Mutations in a minibinder designed against a NinB family protein

The target was a NinB family protein from Rhizobiaceae, possibly represented by a single domain. The site was a mostly helical surface, with aromatic and aliphatic side chains flanked by charged ones.

Target sequence: MANDSAFFVIDSMEKRRAAVEFVARIASNPIMSVEVKPHRRSRSVAQNRLYWMWIHVLAEHTGYDEQELHLYFREHFLGYEPIIIREKRVFTLKSTTELTVRQFTDYLNRIGRVAYFLEVTLPYPDEADFALNNKGEPMN

Starting sequence of the 90-residue minibinder: MTRDQVMENGRQAMGDLAFALAKRRERRARGEYEESRPRRRFHRLLIRKGRILVPAAIREARETDDPDDKREFREQARFIRRAARDLARN

The two are predicted to dock like this:
Amino acid sequence: MANDSAFFVIDSMEKRRAAVEFVARIASNPIMSVEVKPHRRSRSVAQNRLYWMWIHVLAEHTGYDEQELHLYFREHFLGYEPIIIREKRVFTLKSTTELTVRQFTDYLNRIGRVAYFLEVTLPYPDEADFALNNKGEPMN
Amino acid sequence: MTRDQVMENGRQAMGDLAFALAKRRERRARGEYEESRPRRRFHRLLIRKGRILVPAAIREARETDDPDDKREFREQARFIRRAARDLARN
């Protein structure tokens, strides 16, 4: 059974051609929509795992629970963003799930500086996991 | 410490002190007056950092010609001194 929708990442002429050919074959019944937007790599599983490990260590050293620190770092480094609830604009704290690999790397680096200021040694399960490139891969 | 380091460390200290005081206020509003041993150690660290950062910020405020930097260093010194004193009063 084929997918109910199609998803293409246009990173080559081959991929672009495949997407164009797919759209060209779409029937008008049922009514279909096509969405084209910039592709963004989401944060990696490794980045998220490292983040919660760091939160755990900081919680143990500061005596605050992990959710308190999670909210603190989001408020301090990510800030608030507008959303629409019942046709009203409401500001909500930005989620770490919305971060690209690069944004998450920057976020982790800022937390590393907090740990340094607090004289807390953060674990690097693999020395390369902290300094990630824009693909979410270790830089070294 | 360089001027940039004093500025950055001062901003971090203000954030951490504000956080600690806000959370203490929240816990006390719930009737929780005891501080855990790690949290007491964390508070003492922040207070110690403030003792170093306040005079550093005052020095940088005196030495800079940039009116925006001068204003921020003065604000850091005042805030950190007051917040650390409040935190120390437990």

All structures and outcomes here came from computation, and no affinity was measured.

In the starting model, the binder's first helix placed F19 against target Y64, E68, L69 and Y72, and N9, Q12 and A13 against target F117. From the second helix, F42 lay against target T62, Y64 and L118, while R39 and R41 hydrogen-bonded to the target backbone. Each trial mutated the best binder so far, called the template, and was compared with it. The template changed only where stated.

Trial 1. P38S+L46V was predicted to be harmful. In the second helix, S38 replaced proline's glancing contact with a hydrogen bond to the backbone of target E60. The shorter V46 no longer reached target F117, and binder K49 lost its hydrogen bond to that residue's backbone. These losses may have outweighed the new bond.

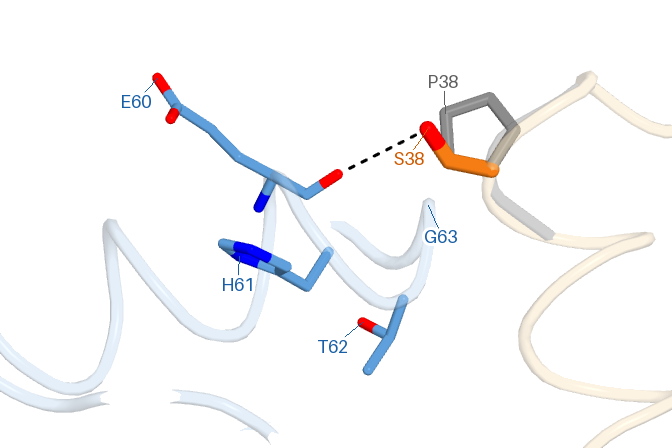
P38S near target E60, H61, T62 and G63, with the old side chain in gray, the new one in orange and target residues in blue, as in all close-ups. In every panel, a dashed line is a polar contact in that particular model; only those that persist from model to model count as bonds in the text.

Trial 2. Q12E+F19A was predicted to be very harmful, and the binder could not be placed reliably. Alanine removed the ring that had rested on target Y64, L69 and Y72, while glutamate put a charge where Q12 had met nonpolar target V114 and F117. Either could have been responsible.

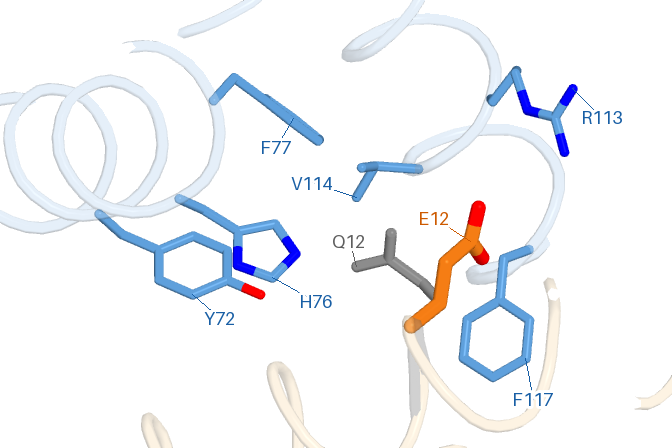
Q12E overlaid on the template's pose, with target F77, R113, V114 and F117.

Trial 3. For Q12K+F42A, the prediction was again very harmful, with no dependable binding mode. Lysine brought a positive charge near target R113, and alanine gave up the coverage of target Y64 and L118 by F42. Repulsion and lost hydrophobic burial were both plausible causes.

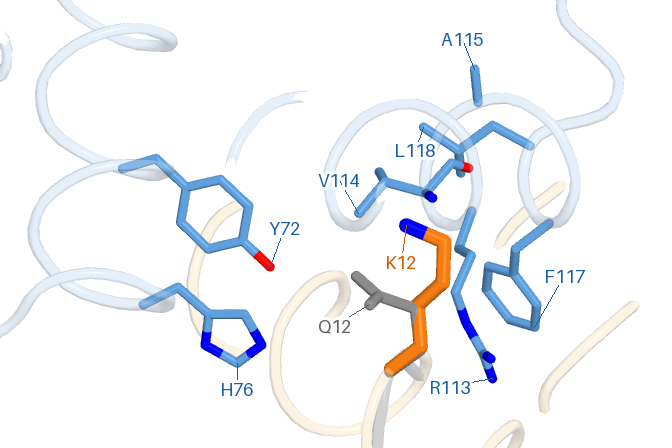
Q12K overlaid on the template's pose, with target R113, V114, F117 and L118.

Trial 4. F19M+R39M was predicted to do considerable harm. M19 kept target Y64 and Y72 but lost E68 and L69. M39 lay against target G63 and Y64, but could not donate arginine's hydrogen bond to the G63 backbone. Binder R27 also lost its salt bridge to target E68.

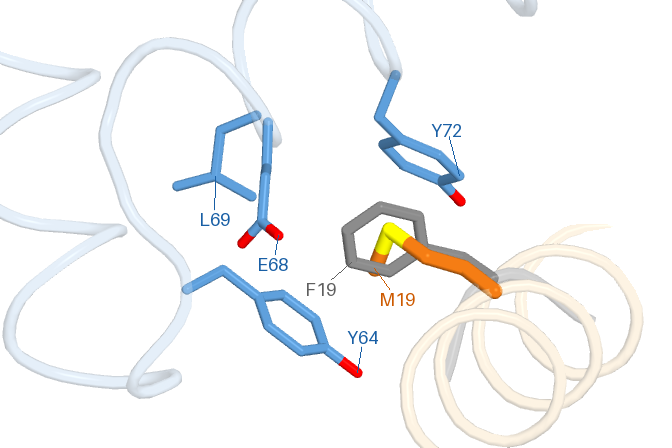
F19M among target Y64, E68, L69 and Y72.

Trial 5. K23E+R41Y was predicted to be strongly harmful, leaving the binder's position uncertain. K23, in the first helix, had lain against target Y64 and E68, so glutamate probably set like charges together. Tyrosine also displaced the arginine that had bonded to the backbone of target H61.

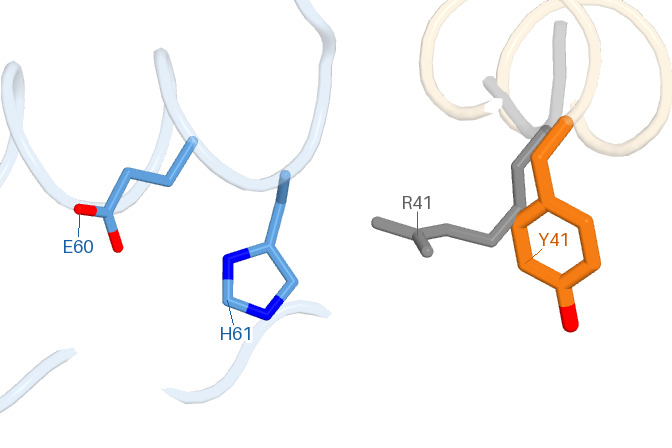
R41Y overlaid on the template's pose, with target E60 and H61.

Trial 6. G10A+A22R was predicted to be helpful and became the template. Neither first-helix position had made steady contact before. R22 now formed a salt bridge with target E75, and binder K23 gained one with target E68, consistent with an acidic edge that suits basic partners. A10 stayed clear of the target, though alanine may have stabilized the helix better than glycine.

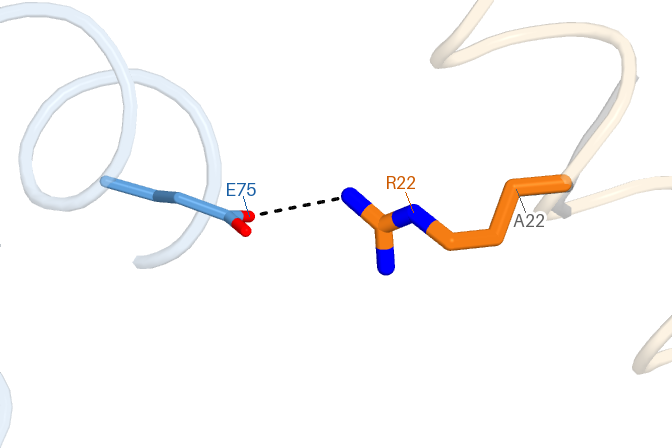
A22R beside target E75.

Trial 7. R39Y+L46I proved very harmful in the prediction. Y39 rested on target G63 and Y64 without arginine's hydrogen bond to the G63 backbone, which binder R27 now contacted instead. I46 only grazed target L118, and binder F19 slipped off target L69. As with methionine, nonpolar contact at position 39 seemed a poor substitute for arginine.

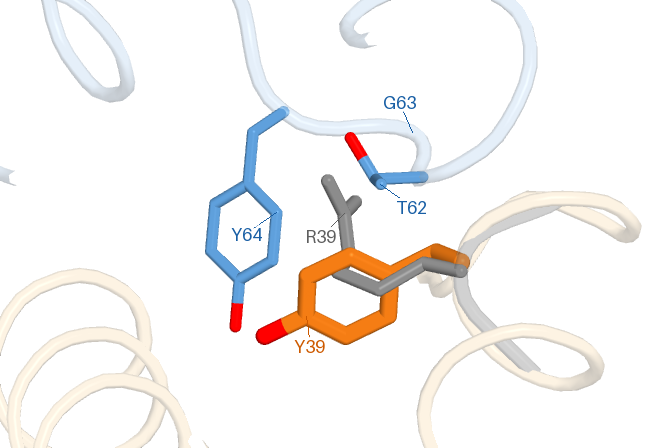
R39Y beside target T62, G63 and Y64.

Trial 8. Q12H+F19Y was predicted to be harmful. H12 added target R113 to its contacts with V114 and F117. Y19 hydrogen-bonded to the backbone of target E68 but lost L69, suggesting that the hydroxyl shifted the ring. The added contacts did not yield a better prediction.

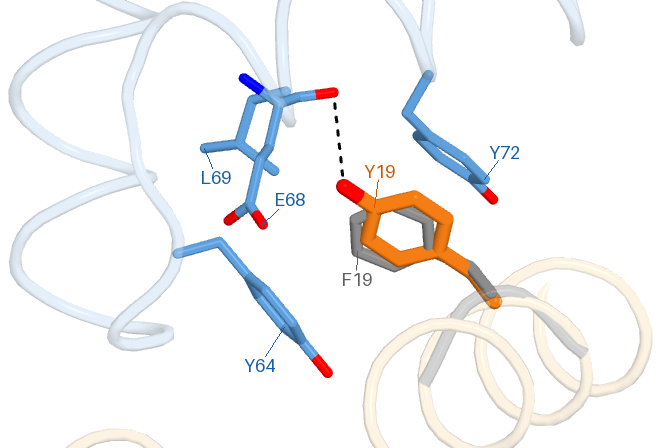
Y19 of the F19Y mutation among target Y64, E68, L69 and Y72.

Trial 9. A helpful effect was predicted for R24Q+F42V, which became the template. Position 24 made no steady contact with either side chain. V42 kept target T62 but lost Y64 and L118, and binder H43 and K49 lost hydrogen bonds. Meanwhile, binder P38 settled against target T62 and G63, and R39 formed a backbone-to-backbone hydrogen bond with T62. The smaller valine may have let the helix approach this loop, but the contacts did not clearly explain the gain.

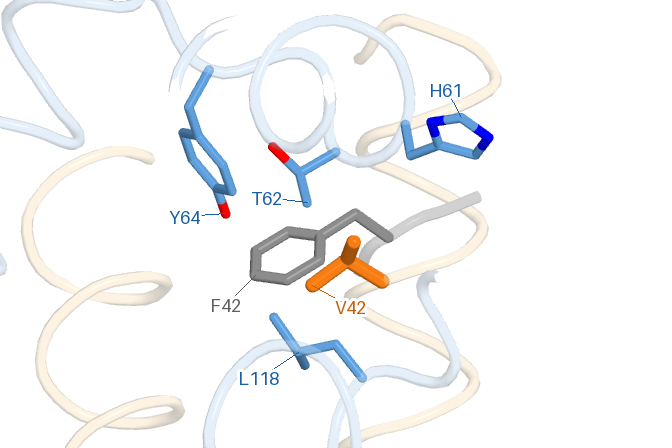
F42V among target H61, T62, Y64 and L118.

Trial 10. L45Q+L46H was predicted to be severely harmful, and no convincing complex emerged. L45 had lain against target L118 and E119, while L46 had brushed F117 and L118. Making both polar probably weakened the second helix's hydrophobic face.

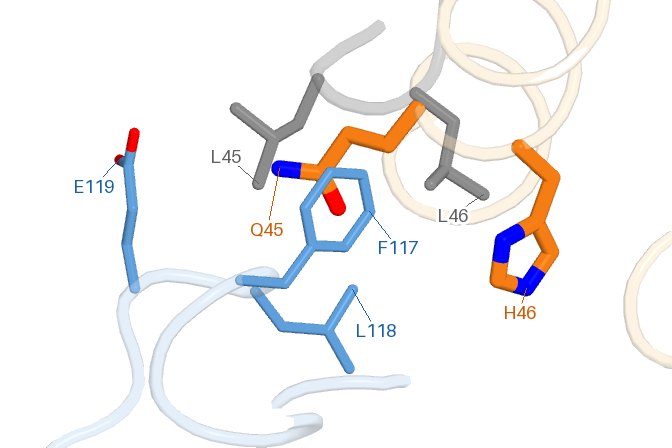
L45Q+L46H near target F117, L118 and E119.

Trial 11. Q12N+V42F was predicted to be helpful and was carried forward as the template. The shorter N12 left target F117, kept V114, reached F77 and hydrogen-bonded to H76. The restored F42 again covered target Y64 and L118. Binder H43 regained its bond to target Y64, and R39 gained a salt bridge with target E68, although P38 and A13 lost contacts. Either mutation, or both, could have supplied the benefit.

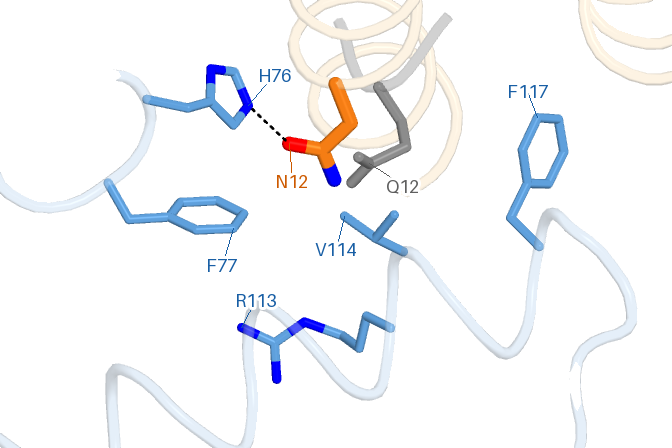
Q12N among target H76, F77, R113, V114 and F117.

Trial 12. With N9Q+A20Y, the predicted effect was very harmful and the binding mode unresolved. N9 had rested on target F117, and A20 had only skimmed target Y64. Tyrosine may have been too bulky there, though the longer glutamine could also have contributed.

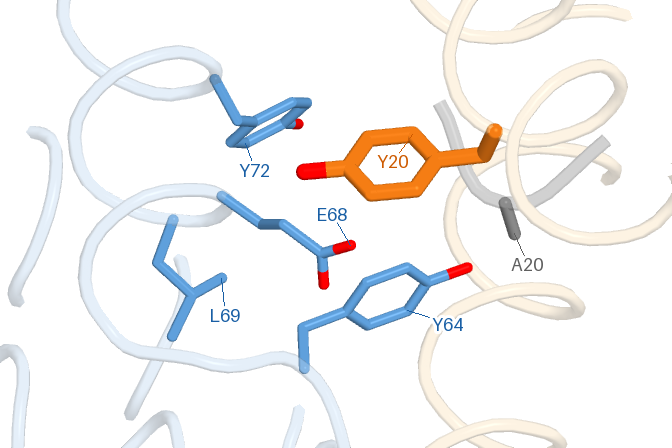
A20Y near target Y64, E68, L69 and Y72.

Trial 13. N12M+K49L was predicted to be highly harmful, and the binder shifted. M12 met target R113 in place of H76, F77 and V114. L49 could form neither lysine's salt bridge with target E119 nor its hydrogen bond to the F117 backbone. Binder E8 also lost target R113. The lost polar interactions may have helped hold the helices in position.

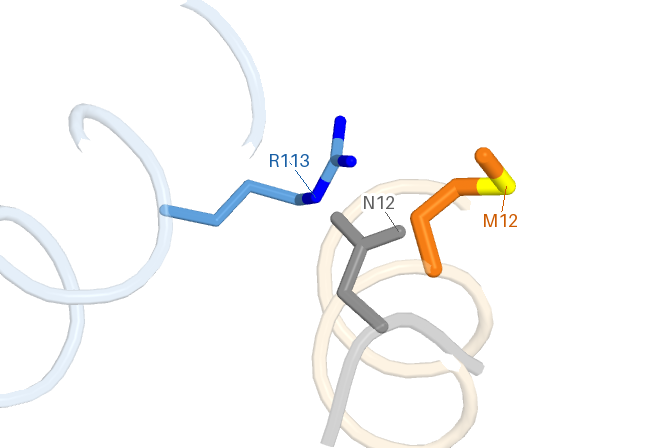
N12M beside target R113, with the template overlaid on the variant's pose.

Trial 14. G15V+D16Y was predicted to cause substantial harm. Both first-helix residues had hydrogen-bonded to target Y72. V15 instead touched target H76, while Y16 turned to target V114 and F117, and binder N12 lost its bond to H76. The added bulk probably disrupted the close fit around Y72.

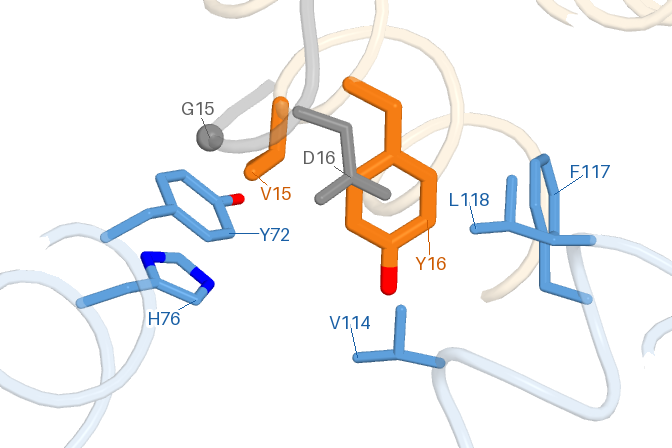
G15V+D16Y among target Y72, H76, V114, F117 and L118.

Trial 15. N12Q+R39Y was likewise predicted to be very harmful. Q12 made only faint contact with target Y72 and V114, losing H76 and F77. Y39 lacked both the bond to the target G63 backbone and the salt bridge to E68. Since glutamine had served in earlier templates, the loss of arginine was the likelier main cause.

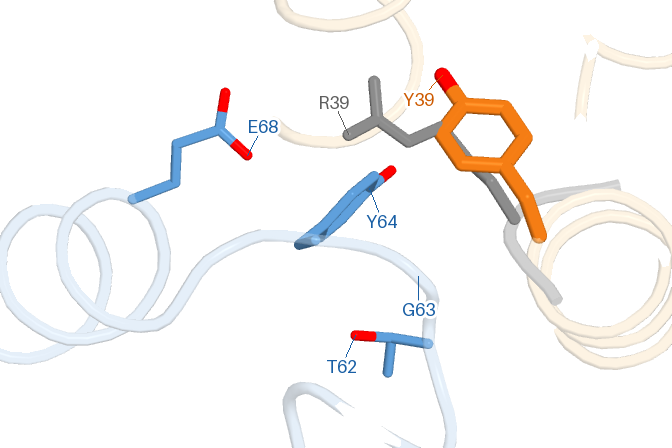
R39Y with target T62, G63, Y64 and E68.

Trial 16. F19R+L46H came out as strongly harmful in the prediction, with the binder displaced. R19 stayed on target Y72 and paired with E75, but abandoned Y64, E68 and L69. H46 made no steady contact. A salt bridge apparently could not replace hydrophobic packing at the center of the site.

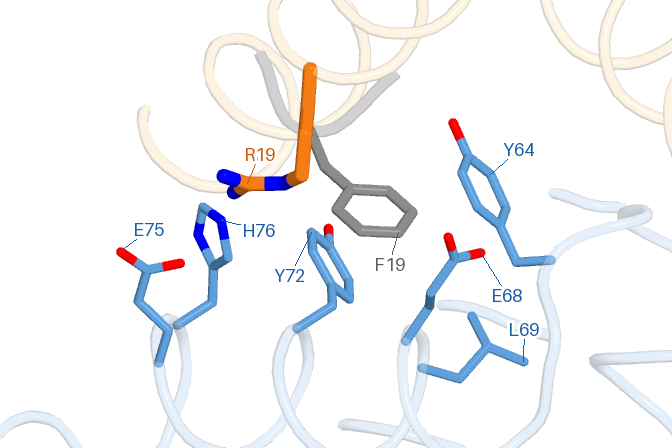
F19R among target Y64, E68, L69, Y72, E75 and H76.

Trial 17. D16L+F19L was predicted to be harmless, with no clear gain, so the template was retained. L16 lost aspartate's side-chain bond to target Y72 but kept the backbone bond and reached target L118. L19 held target Y64 and Y72 while losing E68 and L69, and binder R22 lost its salt bridge. New burial at position 16 may have offset these losses.

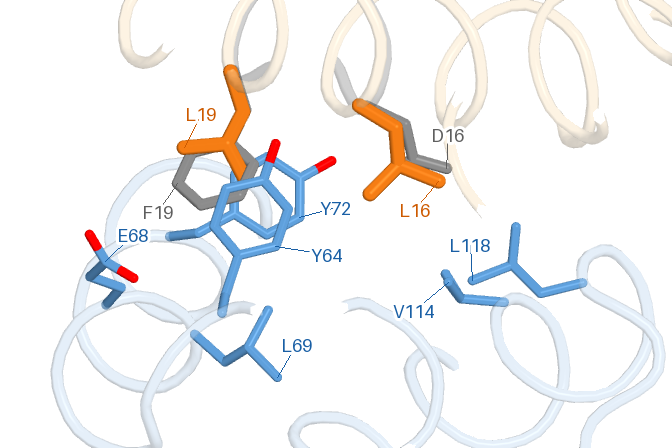
D16L+F19L among target Y64, E68, L69, Y72, V114 and L118.

Trial 18. M1R+F42D was predicted to be very harmful, and the model gave no trustworthy placement. M1, in the terminal loop, had only brushed target F117. The likelier cause was aspartate, which put a charge where F42 had covered target T62, Y64 and L118.

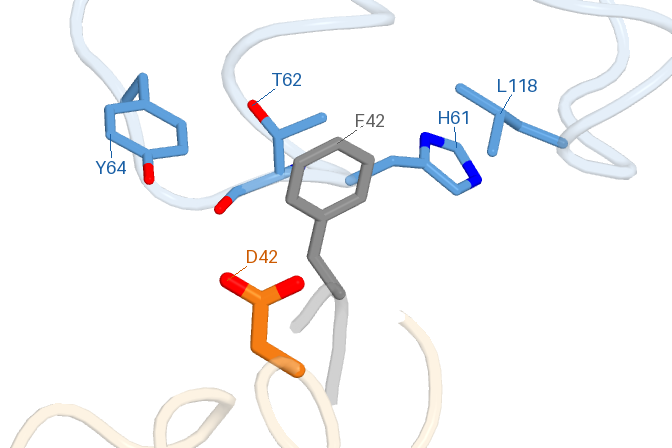
F42D overlaid on the template's pose, with target H61, T62, Y64 and L118.

The best design was that of trial 11, carrying G10A+Q12N+A22R+R24Q, with F42 restored. It was predicted to be far better than the start, and its interface was modelled with confidence.

Final sequence: MTRDQVMENARNAMGDLAFALRKQRERRARGEYEESRPRRRFHRLLIRKGRILVPAAIREARETDDPDDKREFREQARFIRRAARDLARN

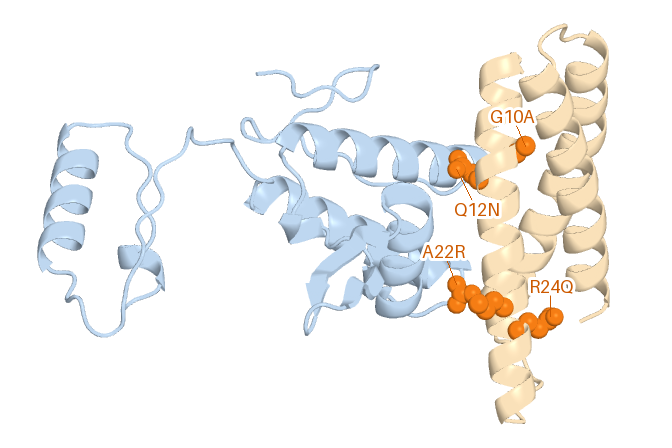
The final complex, with the target in pale blue, the binder in pale orange and side chains differing from the start as orange spheres.

Because mutations came in pairs, preferences at single positions remained inferences. The predictions favored a hydrophobic center, with binder F19 against target Y64, L69 and Y72, and F42 and L45 against target L118. Leucine at 19 was tolerated alongside L16, as was valine at 42 alongside Q24. Around this center, they favored binder N12 toward target H76, a small residue at 15, and aspartate or leucine at 16 beside target Y72. At the edges, they favored complementary charges: binder R22 for target E75, K23 and R39 for E68, K49 for E119, and E8 for R113, with R39 and K49 also bonding to the target backbone. They disfavored alanine or charge at binder positions 19 and 42, charge at 12, polar residues at 45 and 46, added bulk at 15 and 20, an acid at 23, and replacement of R39 or K49.